Editing a minibinder against a YodL-like protein

The target is a YodL-like protein from Bacillota: MNGIQIKNNLILYYGNTAGYIDKGRAIVDPMFQNKELSAYLTENKGLELEWRNGTFSCLAEGKLDTEGNLQVLKRCRIHQLKPNTDIMMRFIGYDELTEQFGEPDPANYRIVYDGEVETNDLEELFAKFNLDDPPGYEGHSLSMSDIVELYDEGGSTFHYVDHRGFKEISFQPPEQELHQGPAMNM

The starting binder is: SFNVDLEGMTLEELKALVEKIFKEYLGRSASNYLEYVDPGRLPTEEKVKKKLIDDLKILIDEIFN

The two are predicted to dock like this:
């Protein structure tokens, strides 16, 4: 019975992700502390063993990647051009837009989604919003000329959907269009 | 004339309509747009057609309404 495995730098203990490997160290939640696991990691695998509280919760919540780095999933807002915006701005690449109209203007955009996402990878988000729109998505499928905002307590980054990939931009939508809460929270 | 049955069109017909609308109403070639709907970014011809139809509905609505 193979109850203990290492896969993609994760330490699996009888179906539980008990820890991970970081530069030759096995970092493991002490809730799994026992002689079998300790011997496997130190004697069989030759790893330095460290017991760290909270490791199991962090891995279960997806807060650590397979290299043990903290992965903080951000929230996502999707901005799309308002109805009655100049039709020539629709489905245009970033370079063409800036040549004709200047930088993307927040006054021309509205938020059509504000919620959780399962990845911070922009191309995965592009695919997601073209396959399965999550609940609360009020716009059209994610398209060229749209803007993907990724944000957390530290602030926002804004990514223009270009004909290939994304262009990170400066984009400060007016507060009333963000609808983050009552104005008194400013 | 603008009650076109988009769902009944072939991929080639949809691309041709996109080219026509871009040139006539957006004043530019559809080349960059058609590259963005490349099968490498959308996994199937069916998904590409759906994307073209969705975007054409937006353009047609905004141009003619």
């Amino acid at each position: 019975m193979n109850g203990i495995q290492i896969k993609n730098n994760l330490i699996l203990y009888y179906g539980n992700t008990a820890g991970y490997i970081d530069k030759g160290r096995a970092i493991v939640d002490p809730m799994f502390q026992n002689k079998e696991l300790s011997a496997y990691l130190t004697e069989n695998k030759g790893l330095e063993l460290e017991w760290r509280n909270g490791t199991f919760s962090c891995l279960a919540e997806g807060k650590l990647d397979t290299e043990g780095n903290l992965q903080v999933l951000k929230r996502c807002r999707i901005h799309q051009l308002k109805p009655n915006t100049d039709i020539m701005m629709r489905f245009i690449g970033y370079d063409e837009l800036t040549e004709q109209f200047g930088e993307p203007d927040p006054a021309n955009y509205r938020i059509v989604y504000d919620g959780e996402v399962e990845t911070n990878d922009l191309e995965e988000l592009f695919a997601k919003f073209n396959l399965d729109d999550p609940p609360g998505y009020e716009g059209h499928s994610l398209s060229m000329s749209d803007i993907v905002e990724l944000y957390d307590e530290g602030g926002s980054t804004f990514h223009y959907v270009d004909h290939r990939g994304f262009k990170e931009i400066s984009f400060q939508p007016p507060e009333q269009e963000l609808h983050q809460g009552p104005a008194m929270n400013m | 004339s603008f009650n076109v049955d988009l769902e009944g069109m072939t991929l080639e017909e949809l691309k041709a309509l996109v080219e026509k609308i871009f040139k006539e109403y957006l004043g530019r070639s559809a080349s960059n747009y058609l590259e963005y709907v490349d099968p490498g970014r959308l996994p199937t011809e069916e998904k590409v057609k759906k994307k073209l139809i969705d975007d054409l509905k937006i353009l047609i609505d905004e141009i003619f309404n």

All structures and effects on binding described here come from computational prediction, not from experiments.

Design 1 makes R41N and K51L in the starting binder, the first parent. Loop residue Arg41 forms a salt bridge with target Glu123 and hydrogen bonds to the target backbone, while Lys51 in helix 3 bonds to target Asn130, Ser141, Leu142 and Ser143. The design scores level with the parent, which stays. Asn41 only grazes target Phe126 and Leu51 rests on target Ser141. New backbone hydrogen bonds from binder Tyr36 may offset the lost polar contacts.

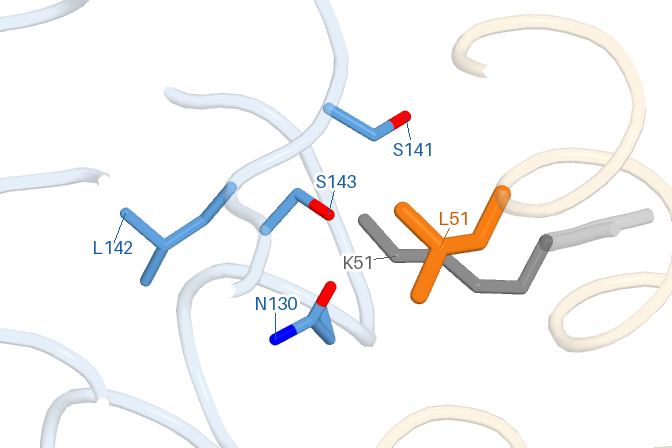
K51L beside target Asn130 and Ser141 to Ser143, with the old side chain gray, the new one orange and target residues blue. Here and below, any dashes link polar atoms that lie close in one sampled model; the text follows the consensus of the predictions, so the two can differ.

Design 2 combines R28L, L42V and E62L. Loop residue Arg28 hydrogen-bonds to the backbone of target Met88, Arg90 and Phe91, Leu42 touches target Asn130, and Glu62 pairs with target Arg90. The predicted effect is strongly negative, and no reliable pose emerges. Leucine can replace neither the hydrogen bonds nor the salt bridge, a plausible cause, though the edits cannot be separated.

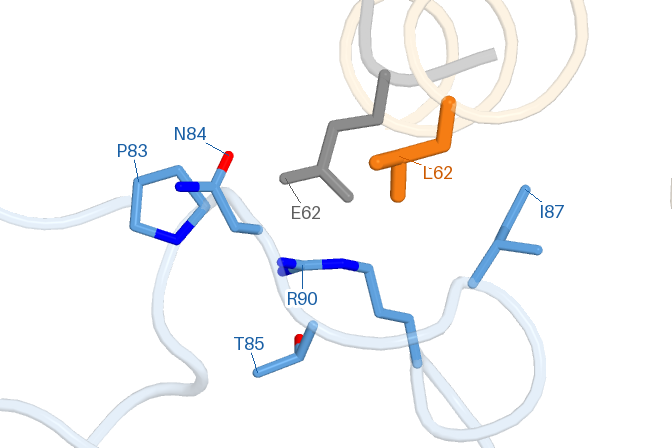
E62L with nearby target residues, including Ile87 and Arg90.

Design 3 tries R41G, I58V and L59Q. Arg41 holds target Glu123, and in helix 3, Ile58 lies against target Arg90 and His140 and Leu59 against target Ile87 and Phe91. It scores far below the parent, with no dependable placement. Since design 1 tolerates losing Arg41, weakened hydrophobic packing is the likelier explanation, although glycine could also loosen the loop.

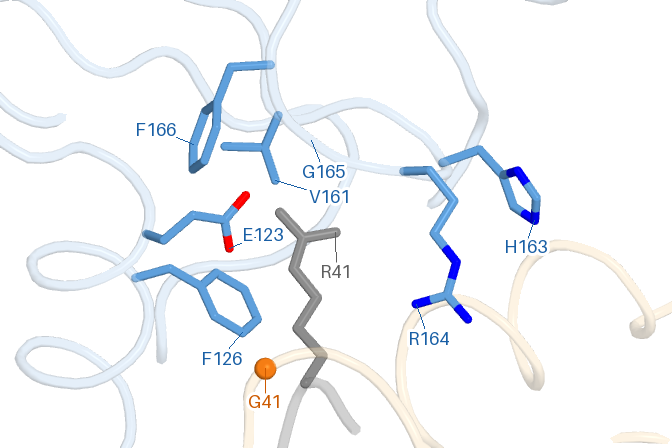
R41G near target Glu123, Phe126 and Gly165.

Design 4 introduces P39S and D55E. Loop residue Pro39 has no lasting target contact, while Asp55 in helix 3 sits against target Phe91 and hydrogen-bonds to target Ser143. The pair is predicted to stabilize the complex greatly, and this design becomes the parent. Ser39 stays off the target, Glu55 keeps the same partners, and binder Arg28 trades some backbone bonds for one to target Gln100. The contacts do not explain the gain; glutamate's longer reach or a more relaxed loop might.

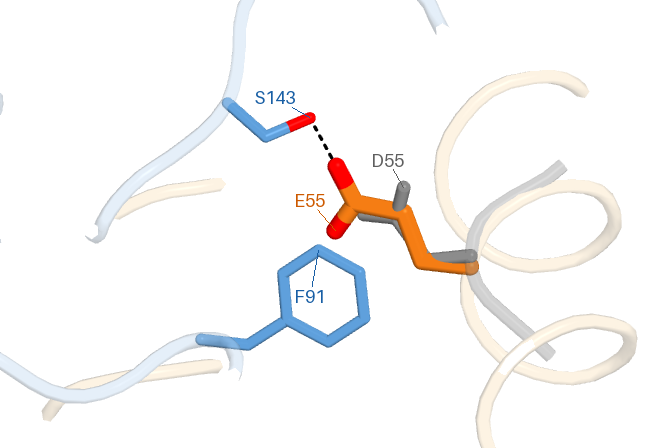
D55E with target Phe91 and Ser143.

Design 5 makes Y36F and D54E. Tyr36 in helix 2 nestles among target Phe126, Ser143, Met144 and His163, bonding to the Met144 backbone; Asp54 has no steady partner. The predicted effect is neutral, so neither edit is kept. Phe36 retains the packing, suggesting that the ring matters more than the hydroxyl. Glu54 gains hydrogen bonds to target Ser141, but binder Lys51 loses some of its own.

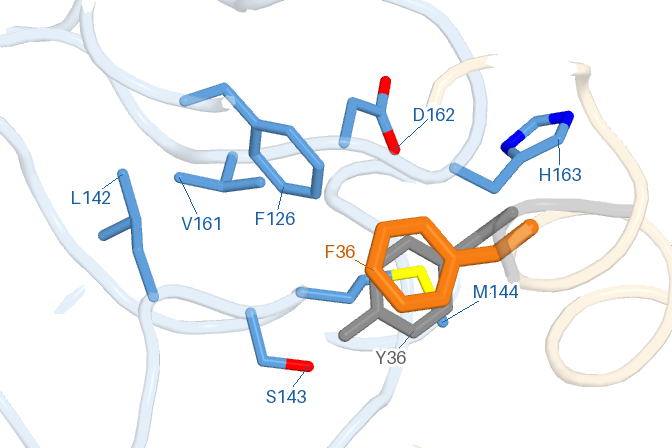
Y36F among target Phe126, Ser143, Met144 and His163.

Design 6 pairs R28K with E55R. In this parent, Arg28 bonds to target Met88 and Gln100, and Glu55 contacts target Phe91 and Ser143. The result is a much poorer predicted binder, without a trustworthy pose. Lysine lacks arginine's broad array of hydrogen-bond donors, and Arg55 reverses a charge within the interface, so either could be responsible.

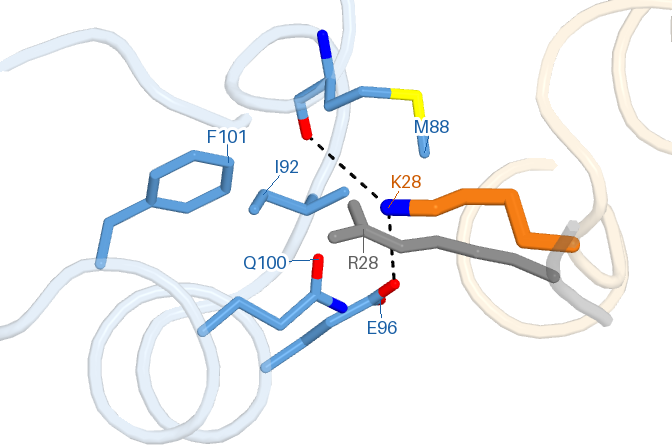
R28K near target Met88, Ile92 and Gln100.

Design 7 combines S31D, Y36F and D54E. Of the old residues, only Tyr36 steadily touches the target, around Phe126 and Met144. The score is essentially unchanged, and the parent stands. Asp31 finds no partner, and Glu54 again reaches target Ser141 while binder Lys51 gives up contacts, perhaps an even exchange.

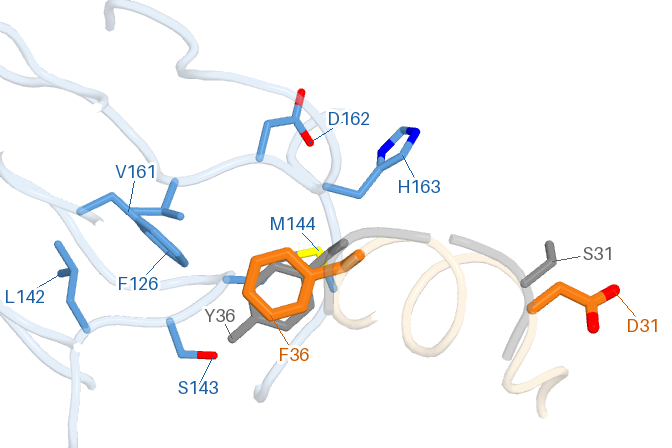
Y36F and S31D, with target residues including Phe126, Met144 and His163.

Design 8 makes Y36F, L42F and K47Q. Tyr36 and loop residue Leu42 both lean on target Phe126, Leu42 also meets target Asn130, and Lys47 brushes target Asn130 and Leu131. The design is clearly superior by the score and becomes the parent. Phe36 and Phe42 keep their predecessors' packing partners, Gln47 has no stable contact, and binder Arg28 regains backbone bonds to target Arg90 and Phe91. Better aromatic packing around target Phe126 is a reasonable guess, but no edit is tested alone.

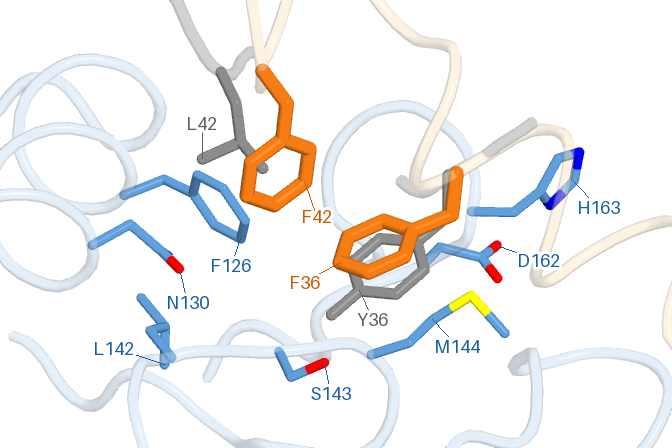
Y36F and L42F beside target Phe126, Asn130 and Met144.

Design 9 tries K20E, S29P and D54E. Lys20 and Asp54 make no regular target contact, and Ser29 skims target Glu96. It scores alongside the parent and is set aside. Glu20 and Pro29 remain peripheral, and Glu54's hydrogen bonds to target Ser141 seem to add little.

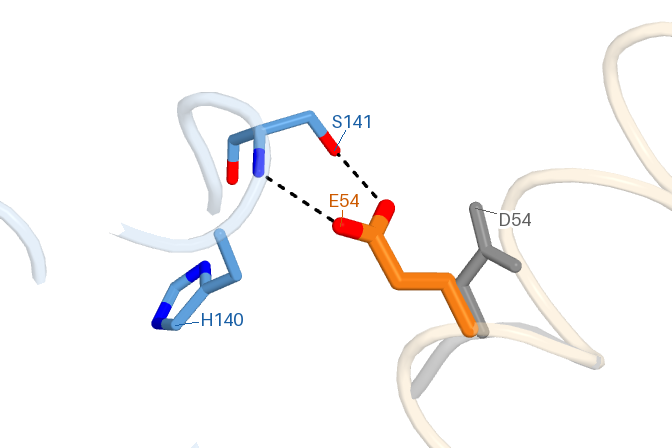
D54E beside target His140 and Ser141.

Design 10 introduces L34F, K50Q and D54E, all at positions without persistent target contact. Predicted binding holds steady, as does the parent. Phe34 and Gln50 stay out of the interface, which probably explains their tolerance, and Glu54 bonds to target Ser141 as before.

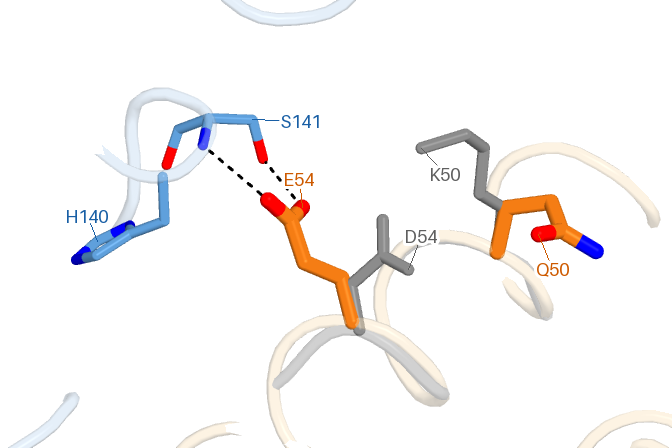
D54E and K50Q, with target His140 and Ser141.

Design 11 makes S31D, K49R and D54E, replacing residues that do not steadily engage the target. It is neither superior nor inferior by the score and is not adopted. Only Glu54 reaches across, to target His140 and Ser141. Hydrogen bonds at an edge may simply replace bonds to water.

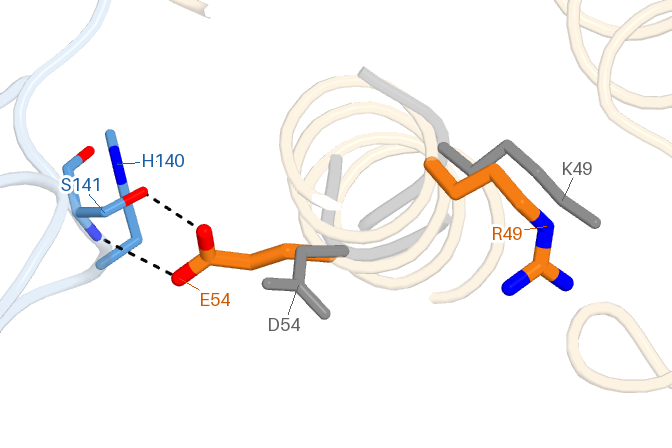
D54E and K49R, with target His140 and Ser141.

Design 12 pairs N32L with I58S. Asn32 in helix 2 hydrogen-bonds to target Glu96 and touches target His163, while Ile58 covers target Phe91 and His140. The edits are predicted to destabilize the complex severely. Leu32 keeps both neighbors but cannot hydrogen-bond, and Ser58 hardly reaches target His140. A greasy group beside an acid and lost cover over an aromatic ring could both be costly.

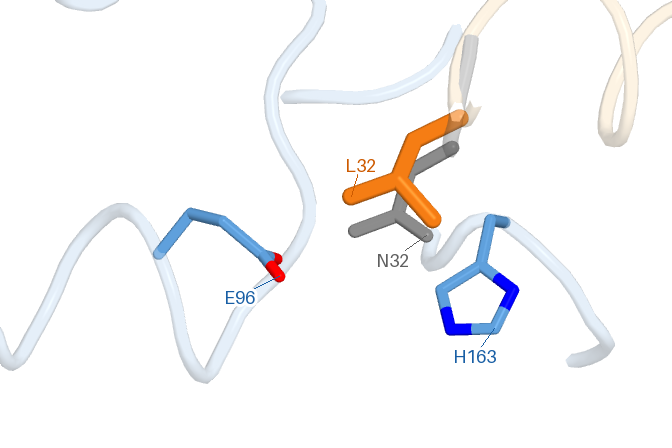
N32L with target Glu96 and His163.

Design 13 combines F42Y, E55W and E62W. Phe42 rests on target Phe126 and Asn130, Glu55 bonds to target Ser143, and Glu62 forms a salt bridge with target Arg90. This design is far inferior by the score. Tyr42 keeps the same contacts, whereas the tryptophans still touch target Phe91 and Ile87 but lose both polar links. Bulk apparently cannot substitute for the acids.

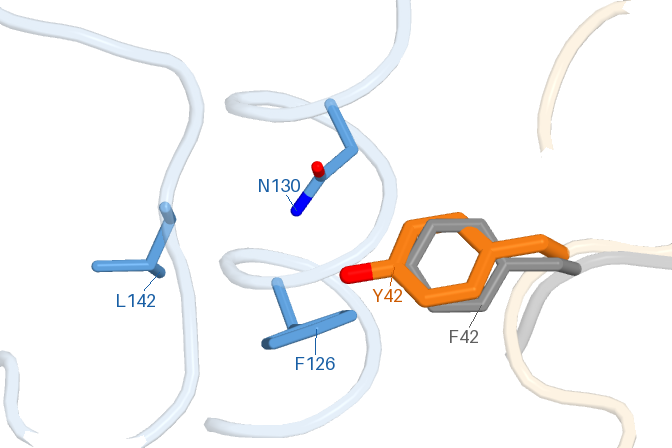
F42Y with target Phe126, Asn130 and Leu142.

Design 14 makes S29A, E35I and F42H. Ser29 grazes target Glu96, Glu35 in helix 2 pairs with target Arg164, and Phe42 lies on target Phe126. It scores far below the parent, and its pose is too uncertain to read. Losing the salt bridge or placing a more polar ring at position 42 may be to blame.

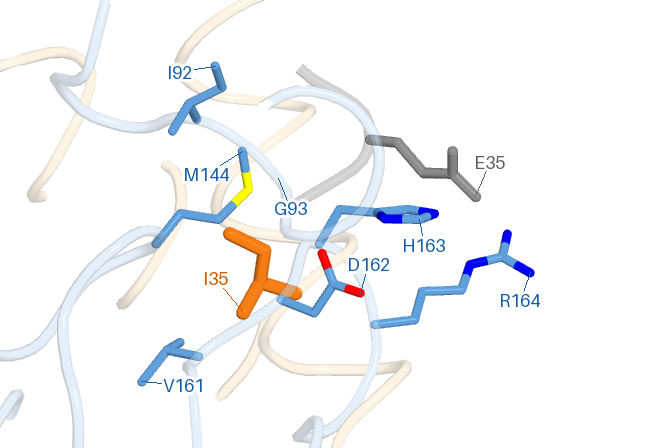
E35I, overlaid on the parent's pose, near target His163 and Arg164.

Design 15 pairs E35H with L59Q. Glu35 contacts target His163 and Arg164, and Leu59 fits against target Ile87, Arg90 and Phe91. The predicted effect is large and negative. His35 loses the salt bridge, and Gln59 retains only target Phe91. Each position also changes in an earlier low-scoring design, which suggests that both matter without isolating either.

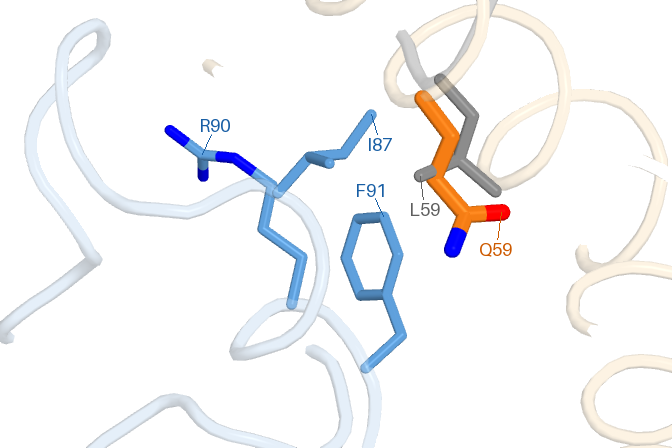
L59Q with target Ile87, Arg90 and Phe91.

Design 16 makes S29P and D54E. Ser29 only just meets target Glu96, and Asp54 has no consistent partner. The design ties with the parent, which is retained. Pro29 makes no steady contact, and Glu54 once more bonds to target Ser141 without evident benefit.

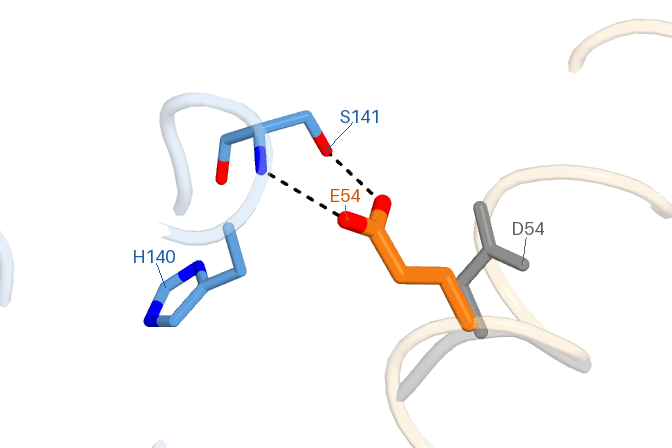
D54E next to target His140 and Ser141.

The best overall is design 8, carrying Y36F, P39S, L42F, K47Q and D55E. It is a far better predicted binder than the start, with a confidently modelled interface: SFNVDLEGMTLEELKALVEKIFKEYLGRSASNYLEFVDSGRFPTEEQVKKKLIDELKILIDEIFN

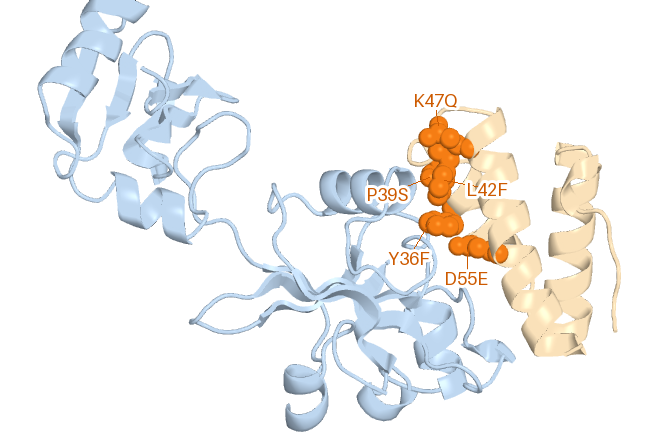
The final complex, with the target pale blue, the binder pale orange and side chains that differ from the start as orange spheres.

For this target, the predictions favor hydrophobic packing framed by specific polar partners, although every inference rests on combined edits. Binder Ile58, Leu59 and Ile63, together with Tyr33, cover the patch around target Ile87 and Phe91. Around target Phe126, an aromatic ring suits binder position 36, and the best design has phenylalanine at 42.

The favored polar residues on the binder are Arg28 for the backbone near target Phe91, Asn32 for target Glu96, Glu35 for target Arg164, Glu55 for target Ser143 and Glu62 for target Arg90. Binder Arg41 and Lys51 make polar contacts too, but appear replaceable, and extra hydrogen bonds from position 54 bring no predicted gain. The predictions argue against small or polar side chains at 58 and 59, replacing Arg28 or Asn32, and giving up the acids at 35, 55 and 62.